# Editing a minibinder against the stmB starter acyltransferase domain

The target was the starter acyltransferase (SAT) domain of the non-reducing polyketide synthase stmB from Aspergillus ustus.

Target sequence: LLFGDQTVELIPSLQRLLRLSQSSPTAGVFLQNALDVIQRKTSTLSANERSNIGHFESFESILQKYSHTEDTIGVTHTVVICACRLAELIILVENDPSLLGASSKVTALGLCTGLLPAAALAGSRNISDLVSISVDTVAICFRLALELYRRTRHIEEVPGHWAYTILGIPAREMETLLEDFHRSKSTPSHRNVFIGVEEESWLTLFGPPPEFAQLFSYSAKIESAPKLKLAAYGAVH

Starting binder sequence: SFLFLIGAKLLRRERDGDTTTYRFILYFFVDDDDDPYILKVTVDITVTRDDTTLEILDAERIRR

Modelled complex:
Amino acid sequence: LLFGDQTVELIPSLQRLLRLSQSSPTAGVFLQNALDVIQRKTSTLSANERSNIGHFESFESILQKYSHTEDTIGVTHTVVICACRLAELIILVENDPSLLGASSKVTALGLCTGLLPAAALAGSRNISDLVSISVDTVAICFRLALELYRRTRHIEEVPGHWAYTILGIPAREMETLLEDFHRSKSTPSHRNVFIGVEEESWLTLFGPPPEFAQLFSYSAKIESAPKLKLAAYGAVH
Amino acid sequence: SFLFLIGAKLLRRERDGDTTTYRFILYFFVDDDDDPYILKVTVDITVTRDDTTLEILDAERIRR
Repeated sequence: LLFGDQTVELIPSLQRLLRLSQSSPTAGVFLQNALDVIQRKTSTLSANERSNIGHFESFESILQKYSHTEDTIGVTHTVVICACRLAELIILVENDPSLLGASSKVTALGLCTGLLPAAALAGSRNISDLVSISVDTVAICFRLALELYRRTRHIEEVPGHWAYTILGIPAREMETLLEDFHRSKSTPSHRNVFIGVEEESWLTLFGPPPEFAQLFSYSAKIESAPKLKLAAYGAVH
Repeated sequence: SFLFLIGAKLLRRERDGDTTTYRFILYFFVDDDDDPYILKVTVDITVTRDDTTLEILDAERIRR
């Protein structure tokens, strides 16, 4: 079970979520509780912050507003994507409870918008626990997004993909492949693609998008390996 | 330069009454004047009925 292909457009995700919540009372309860938490948190912000962060009145109202524009990126966008992923996870676990017992076998690629479903799953003993943790996770997501907003005045999806999780290539072999690649291109060391996260069965590479494009053309092994593109949200100065 | 959150890993959860503390590792990609690096931040995030607060426990620059 992998969470990582998270370049997800807000509108399709939200439409799917609203439809799924009609067929899953558990997901519906989660979404209502998540909305209640977010509304309480927004109501305590200054008028200036509410104006700049966006309003979180209902998922339906966000869908309506976003259908006319794509400028809802920020705290609201981050939280809605997180909630969508958590609701999808709740439904998945509801239909297959064995997912709770496979926490070490769930590759927790808890990256950006994929992190929070994986973390919630890993911390849950049963579906009721998962729902409770998921509501907390929405609160956590709001708080983290708010911190980024306050530090930078602007949250947006960073253009391109600066991180990829790669399965099936051992770290030692990946180091050799990367060294060969960078040598062949005479890449300045500050523009290198490098291993940033190393786990037993997977690696996460970080680097500039143009270097990844060239790397995938250079190495058939890396190009053909199962991989997940990771979306990033953050400060752009 | 820019800074963005690219990942997080939940290390533990501790509940004490109405308070739950989540320990995360957060990974930030930092482009610092053409010398990009990963900042690995260990943080406790505490959720209560009314509040969500953060305490940074450690920060480490991961080279390259």

Every structure and outcome here was computed by a model, and none was measured experimentally.

## 1. R13F and I62N

Binder Arg13, on strand 1, formed a salt bridge with target Asp129 and leaned on Ile133, while binder Ile62, on strand 4, grazed target Gly196. Predicted affinity was about unchanged, so the starting design remained the incumbent. Phe13 rested against target Gly123, and Asn62 found no stable partner. New nonpolar contact may have offset the lost salt bridge.

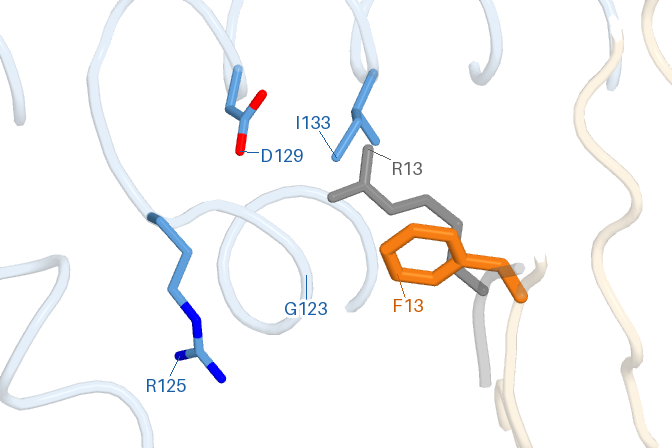
R13F near target Gly123, Asp129 and Ile133, with the old side chain gray, the new one orange and target residues blue. Here and below, any dashes link polar atoms that lie close in one sampled model; the text counts only contacts that most of the models share.

## 2. F4M and R64N

Phe4, on the binder's first strand, sat against target Val158, Trp162 and Ala232, and the binder's terminal Arg64 brushed target Phe194. Predicted affinity rose, and this mutant became the incumbent. Met4 kept the same neighbours, while Asn64 settled onto Phe194. Flexible methionine may fit that hydrophobic patch better than a rigid ring, but either edit could have been responsible.

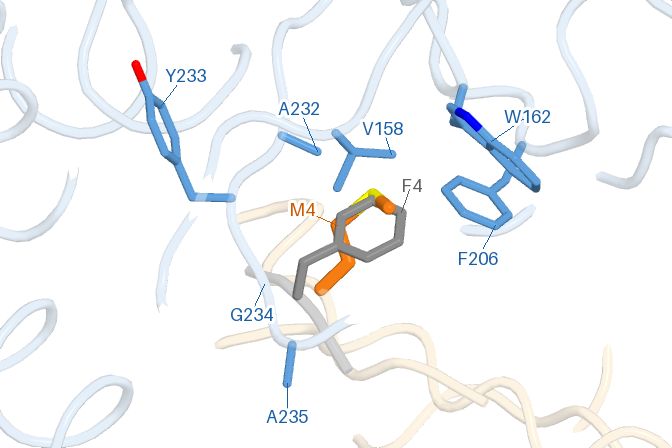
F4M among target Val158, Trp162, Phe206 and Ala232.

## 3. F29Y

This edit added a hydroxyl to binder Phe29, a strand 2 residue lying against target Phe194 and Phe206. The modelled interaction got weaker, and the edit was dropped. Tyr29 kept Phe194 but touched target Trp162 instead of Phe206. A polar group may be costly to accommodate among these aromatic rings.

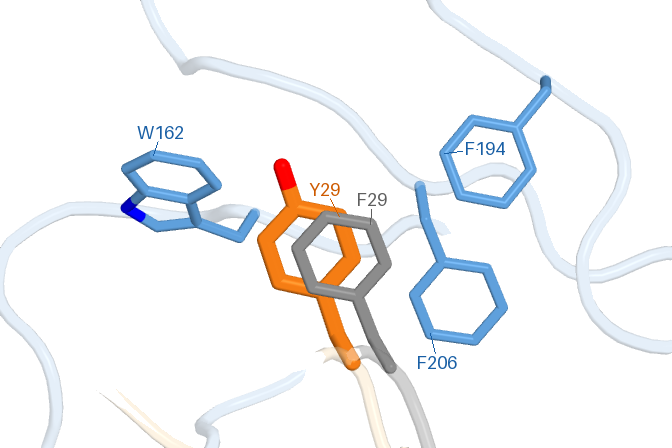
F29Y beside target Trp162, Phe194 and Phe206.

## 4. L3A, I62V and N64R

In the binder, Leu3 on strand 1 touched target Leu148, Ile62 had no lasting contact, and Asn64 lay on target Phe194. Predicted affinity fell, so the incumbent stayed. Ala3 made a backbone hydrogen bond with target Ala235 but missed Leu148, and neither Val62 nor Arg64 engaged the target steadily. Lost packing was a plausible cause, though no edit was isolated.

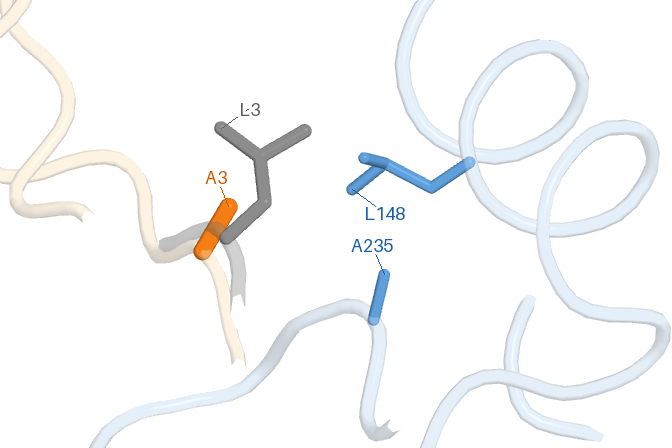
L3A with target Leu148 and Ala235.

## 5. L3A, L54I and N64R

The same edits at binder Leu3 and Asn64 now accompanied one at Leu54, which rested on target Arg143 from strand 4. Predicted affinity held about level, and nothing was carried forward. Ile54 kept the Arg143 contact, Ala3 only skimmed the target, and Arg64 formed a salt bridge with target Glu175. New polar contacts, including binder Asp34 with target Arg191, may have compensated for lost packing.

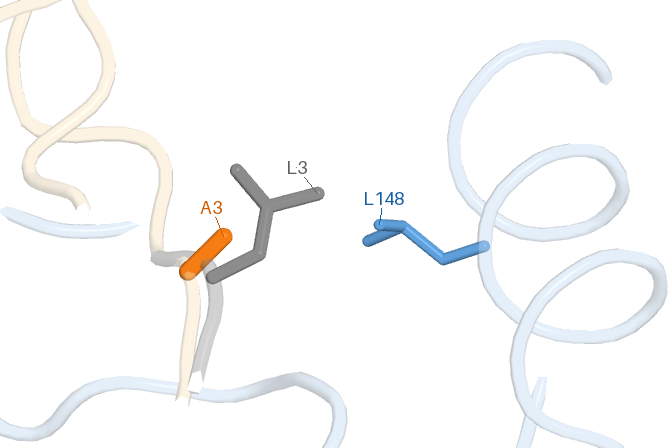
L3A next to target Leu148.

## 6. L3I, K9E and R13I

All three edits lay on binder strand 1. Leu3 touched target Leu148, Lys9 paired with target Glu199, and Arg13 paired with target Asp129 while sitting near the like charge of target Arg125. Predicted affinity increased, making this the incumbent.

Ile3 hydrogen-bonded to target Ala235 through the backbone, Glu9 had no stable contact, and Ile13 covered target Gly123 and Ile133. Beta-branched isoleucine suits strands, and removing Arg13 may have relieved repulsion. The credit could not be divided, but the two salt bridges appeared dispensable.

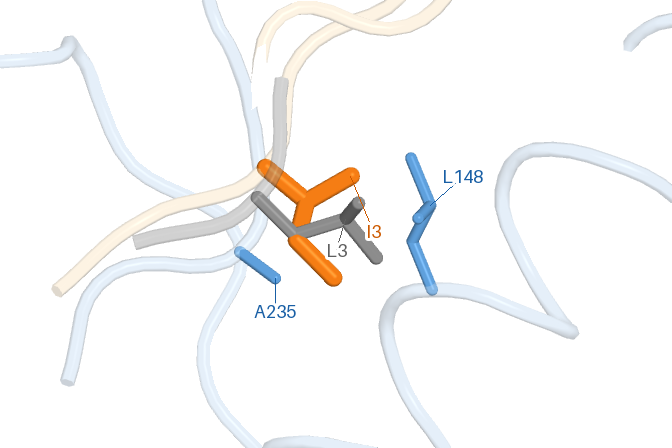
L3I with target Leu148 and Ala235.

## 7. L10Q, T20H and R63M

Binder Leu10 on strand 1 touched target Ala119, Thr20 on strand 2 grazed target Asp136, and Arg63 in the tail hydrogen-bonded to the backbone of target Ser189. By the model, the mutant was about as likely to bind as the incumbent, which was retained. Gln10 still touched Ala119, His20 hydrogen-bonded to Asp136, and Met63 lay against target Ser189 and His190. Gains and losses may have cancelled.

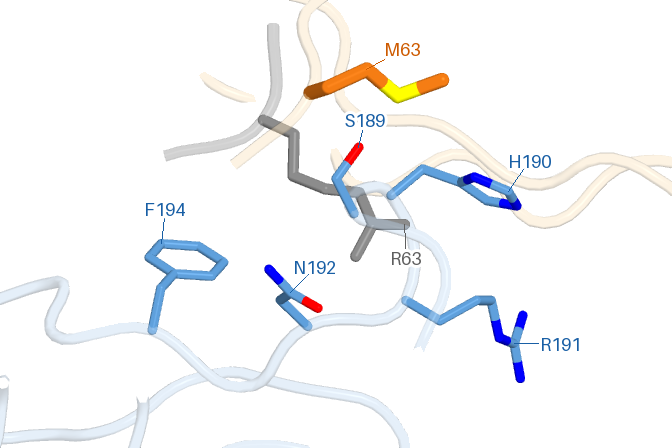
R63M near target Ser189, His190 and Phe194.

## 8. T20H and F29G

Both edits were on binder strand 2, where Thr20 bordered target Asp136 and Phe29 now met target Trp162 and Phe194. The modelled interaction was about as strong as before, and neither edit was kept. His20 again hydrogen-bonded to Asp136, while Gly29 scarcely reached Trp162. Binder Tyr27 picked up contact with Phe194, perhaps covering for the missing ring.

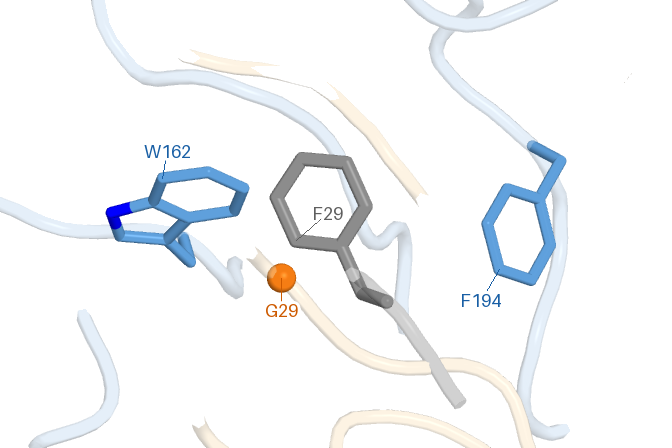
F29G beside target Trp162 and Phe194.

## 9. F24Y, P36I and N64R

Binder Phe24 on strand 2 contacted target Leu116, Pro36 on strand 3 contacted target His190, and Asn64 lightly touched target Phe194. Predicted affinity barely moved, leaving the incumbent in place. Tyr24 added target Ala119, Ile36 and Arg64 both met Phe194, and Arg64 hydrogen-bonded to the target backbone at Ile195 and Gly196. Binder Ile38 lost Phe194, so some contacts may simply have replaced others.

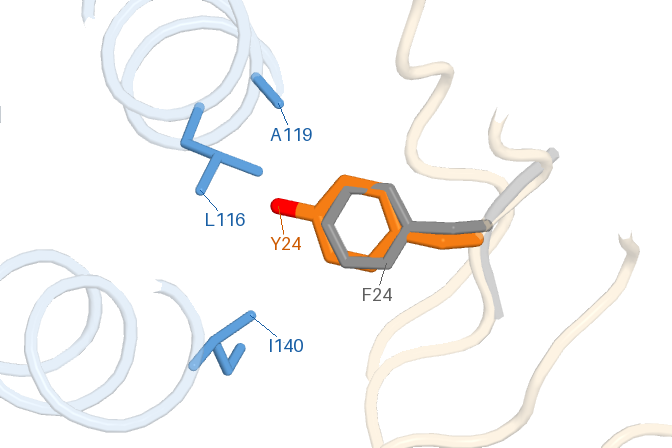
F24Y among target Leu116, Ala119 and Ile140.

## 10. A8F

Binder Ala8, on strand 1, just reached Leu115 and Leu116 on a target helix. With phenylalanine there, predicted affinity fell sharply, and the edit was discarded. The ring touched target Ala108, Leu115, Ala118 and Ala119, but binder Leu5, Leu10 and Ile13 lost their respective contacts with target Cys112, Ala119 and Ile133. Its bulk probably wedged the strand away from the helix.

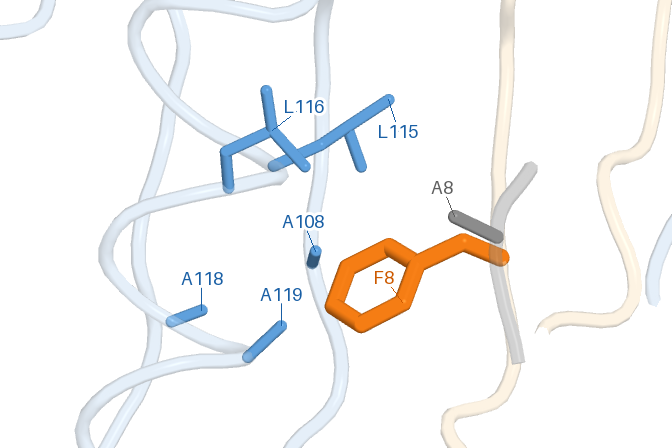
A8F against target Ala108, Leu115, Ala118 and Ala119.

## 11. Y27E

Tyr27, on binder strand 2, had no consistent target contact in the incumbent. Predicted affinity was slightly higher with glutamate, and this mutant became the incumbent. Glu27 also lacked a partner, so its contacts did not explain the gain. The effect may have been indirect, since binder Ile3 gained packing with target Ala235, and binder Met4 with target Val158 and Phe206.

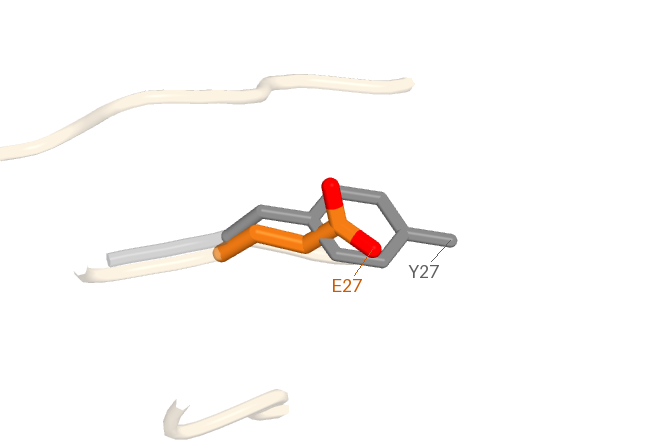
Y27E, with no target residue close enough to draw.

## 12. E27Y and N64R

These edits restored two starting residues, replacing binder Glu27, which had no steady partner, and Asn64, which skimmed target Ser189 and His190. Predicted affinity decreased, and the incumbent stood. Tyr27 remained unengaged, while Arg64 lay against both target residues and hydrogen-bonded to Ser189. Binder Ile3 lost target Leu148 and binder Met4 lost target Val158 and Trp162, which may have outweighed the tail's gains.

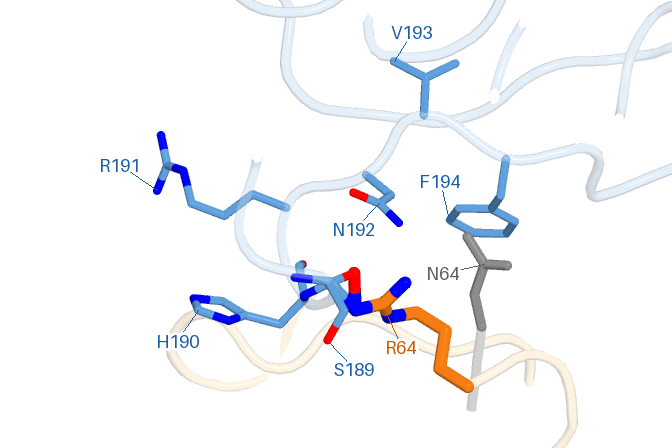
N64R near target Ser189, His190 and Phe194.

## 13. M4L, R49Y and T52K

Binder Met4 nestled against target Val158, Trp162 and Phe206, and binder Arg49, in a loop, grazed target Arg40. Thr52, on binder strand 4, hydrogen-bonded to target Lys41 and made a backbone hydrogen bond with target Arg143. The model made this mutant far less likely to bind, and it was dropped.

It could not be placed reliably on the target, so there were no new contacts to interpret. Putting lysine beside two positive target residues was a plausible cause, but the other edits could have contributed.

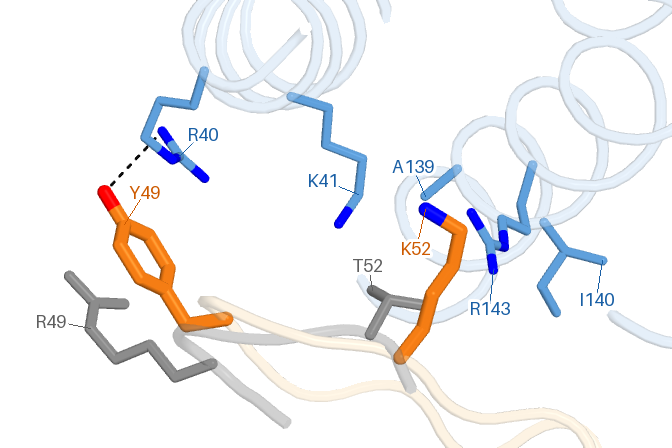
T52K and R49Y with target Arg40, Lys41 and Arg143.

## 14. I3L

Binder Ile3 touched target Leu148 and Ala235 and shared a backbone hydrogen bond with the latter. Predicted affinity was probably lower with leucine, so isoleucine stayed. Leu3 preserved the hydrogen bond but lost the packing, and neighbouring Met4 and Leu5 also lost contacts. Branching close to the backbone may help hold this stretch in position.

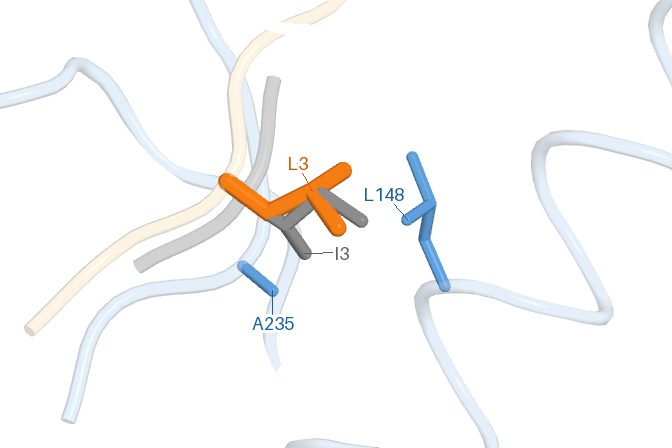
I3L with target Leu148 and Ala235.

## 15. I3D and A8I

Binder Ile3 rested on target Leu148 and Ala235, and binder Ala8 on target Leu115. The modelled interaction weakened, and neither edit was adopted. Asp3 kept the backbone bond and hydrogen-bonded to target His237 but left Leu148, while Ile8 touched target Leu115 and Leu116. Charge at a hydrophobic site, crowding at position 8, or both could have been responsible.

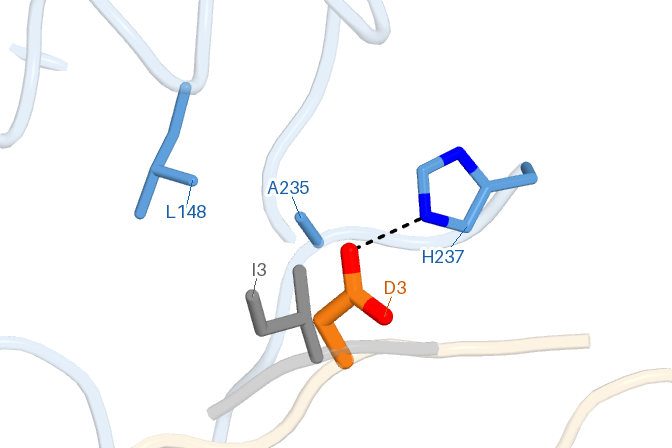
I3D near target Leu148, Ala235 and His237.

## The best design and what the target wants

The best design was mutant 11, carrying L3I, F4M, K9E, R13I, Y27E and R64N. Its predicted affinity was far higher than the starting design's, and its interface was modelled with confidence.

Final binder sequence: SFIMLIGAELLRIERDGDTTTYRFILEFFVDDDDDPYILKVTVDITVTRDDTTLEILDAERIRN

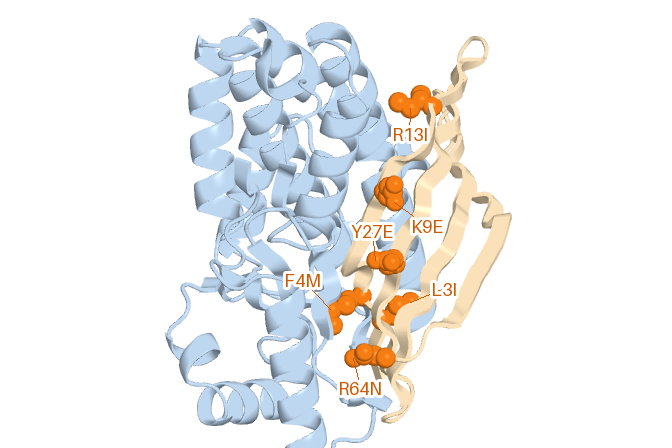
The final complex, with the target pale blue, the binder pale orange and side chains changed from the start as orange spheres.

The predictions favored a largely hydrophobic first strand, with backbone hydrogen bonds from binder Ser1 and Ile3 to target His237 and Ala235. Isoleucine was probably preferable to leucine at position 3. Binder Phe2 and Met4 covered the patch around target Trp162, small Ala8 left room for the helix at target Leu115, and Ile13 met target Ile133. Met4 and Ile13 arrived alongside other edits, so their individual value remained uncertain.

Elsewhere, binder Tyr22, Phe24, Ile45 and Val47 supplied aromatic and aliphatic packing around target Ile140, while binder Leu26 and Leu54 met target Leu144. Binder Tyr22 and Thr52 hydrogen-bonded to target Asp136 and Lys41, respectively. None of these positions was edited alone.

The predictions argued against bulk at binder position 8 and tyrosine at 29 and, less certainly, against aspartate at 3 and lysine at 52. They favored preserving the close fit of strand 1, whereas mutants that added polar contacts at position 20 or through Arg64 brought no predicted gain.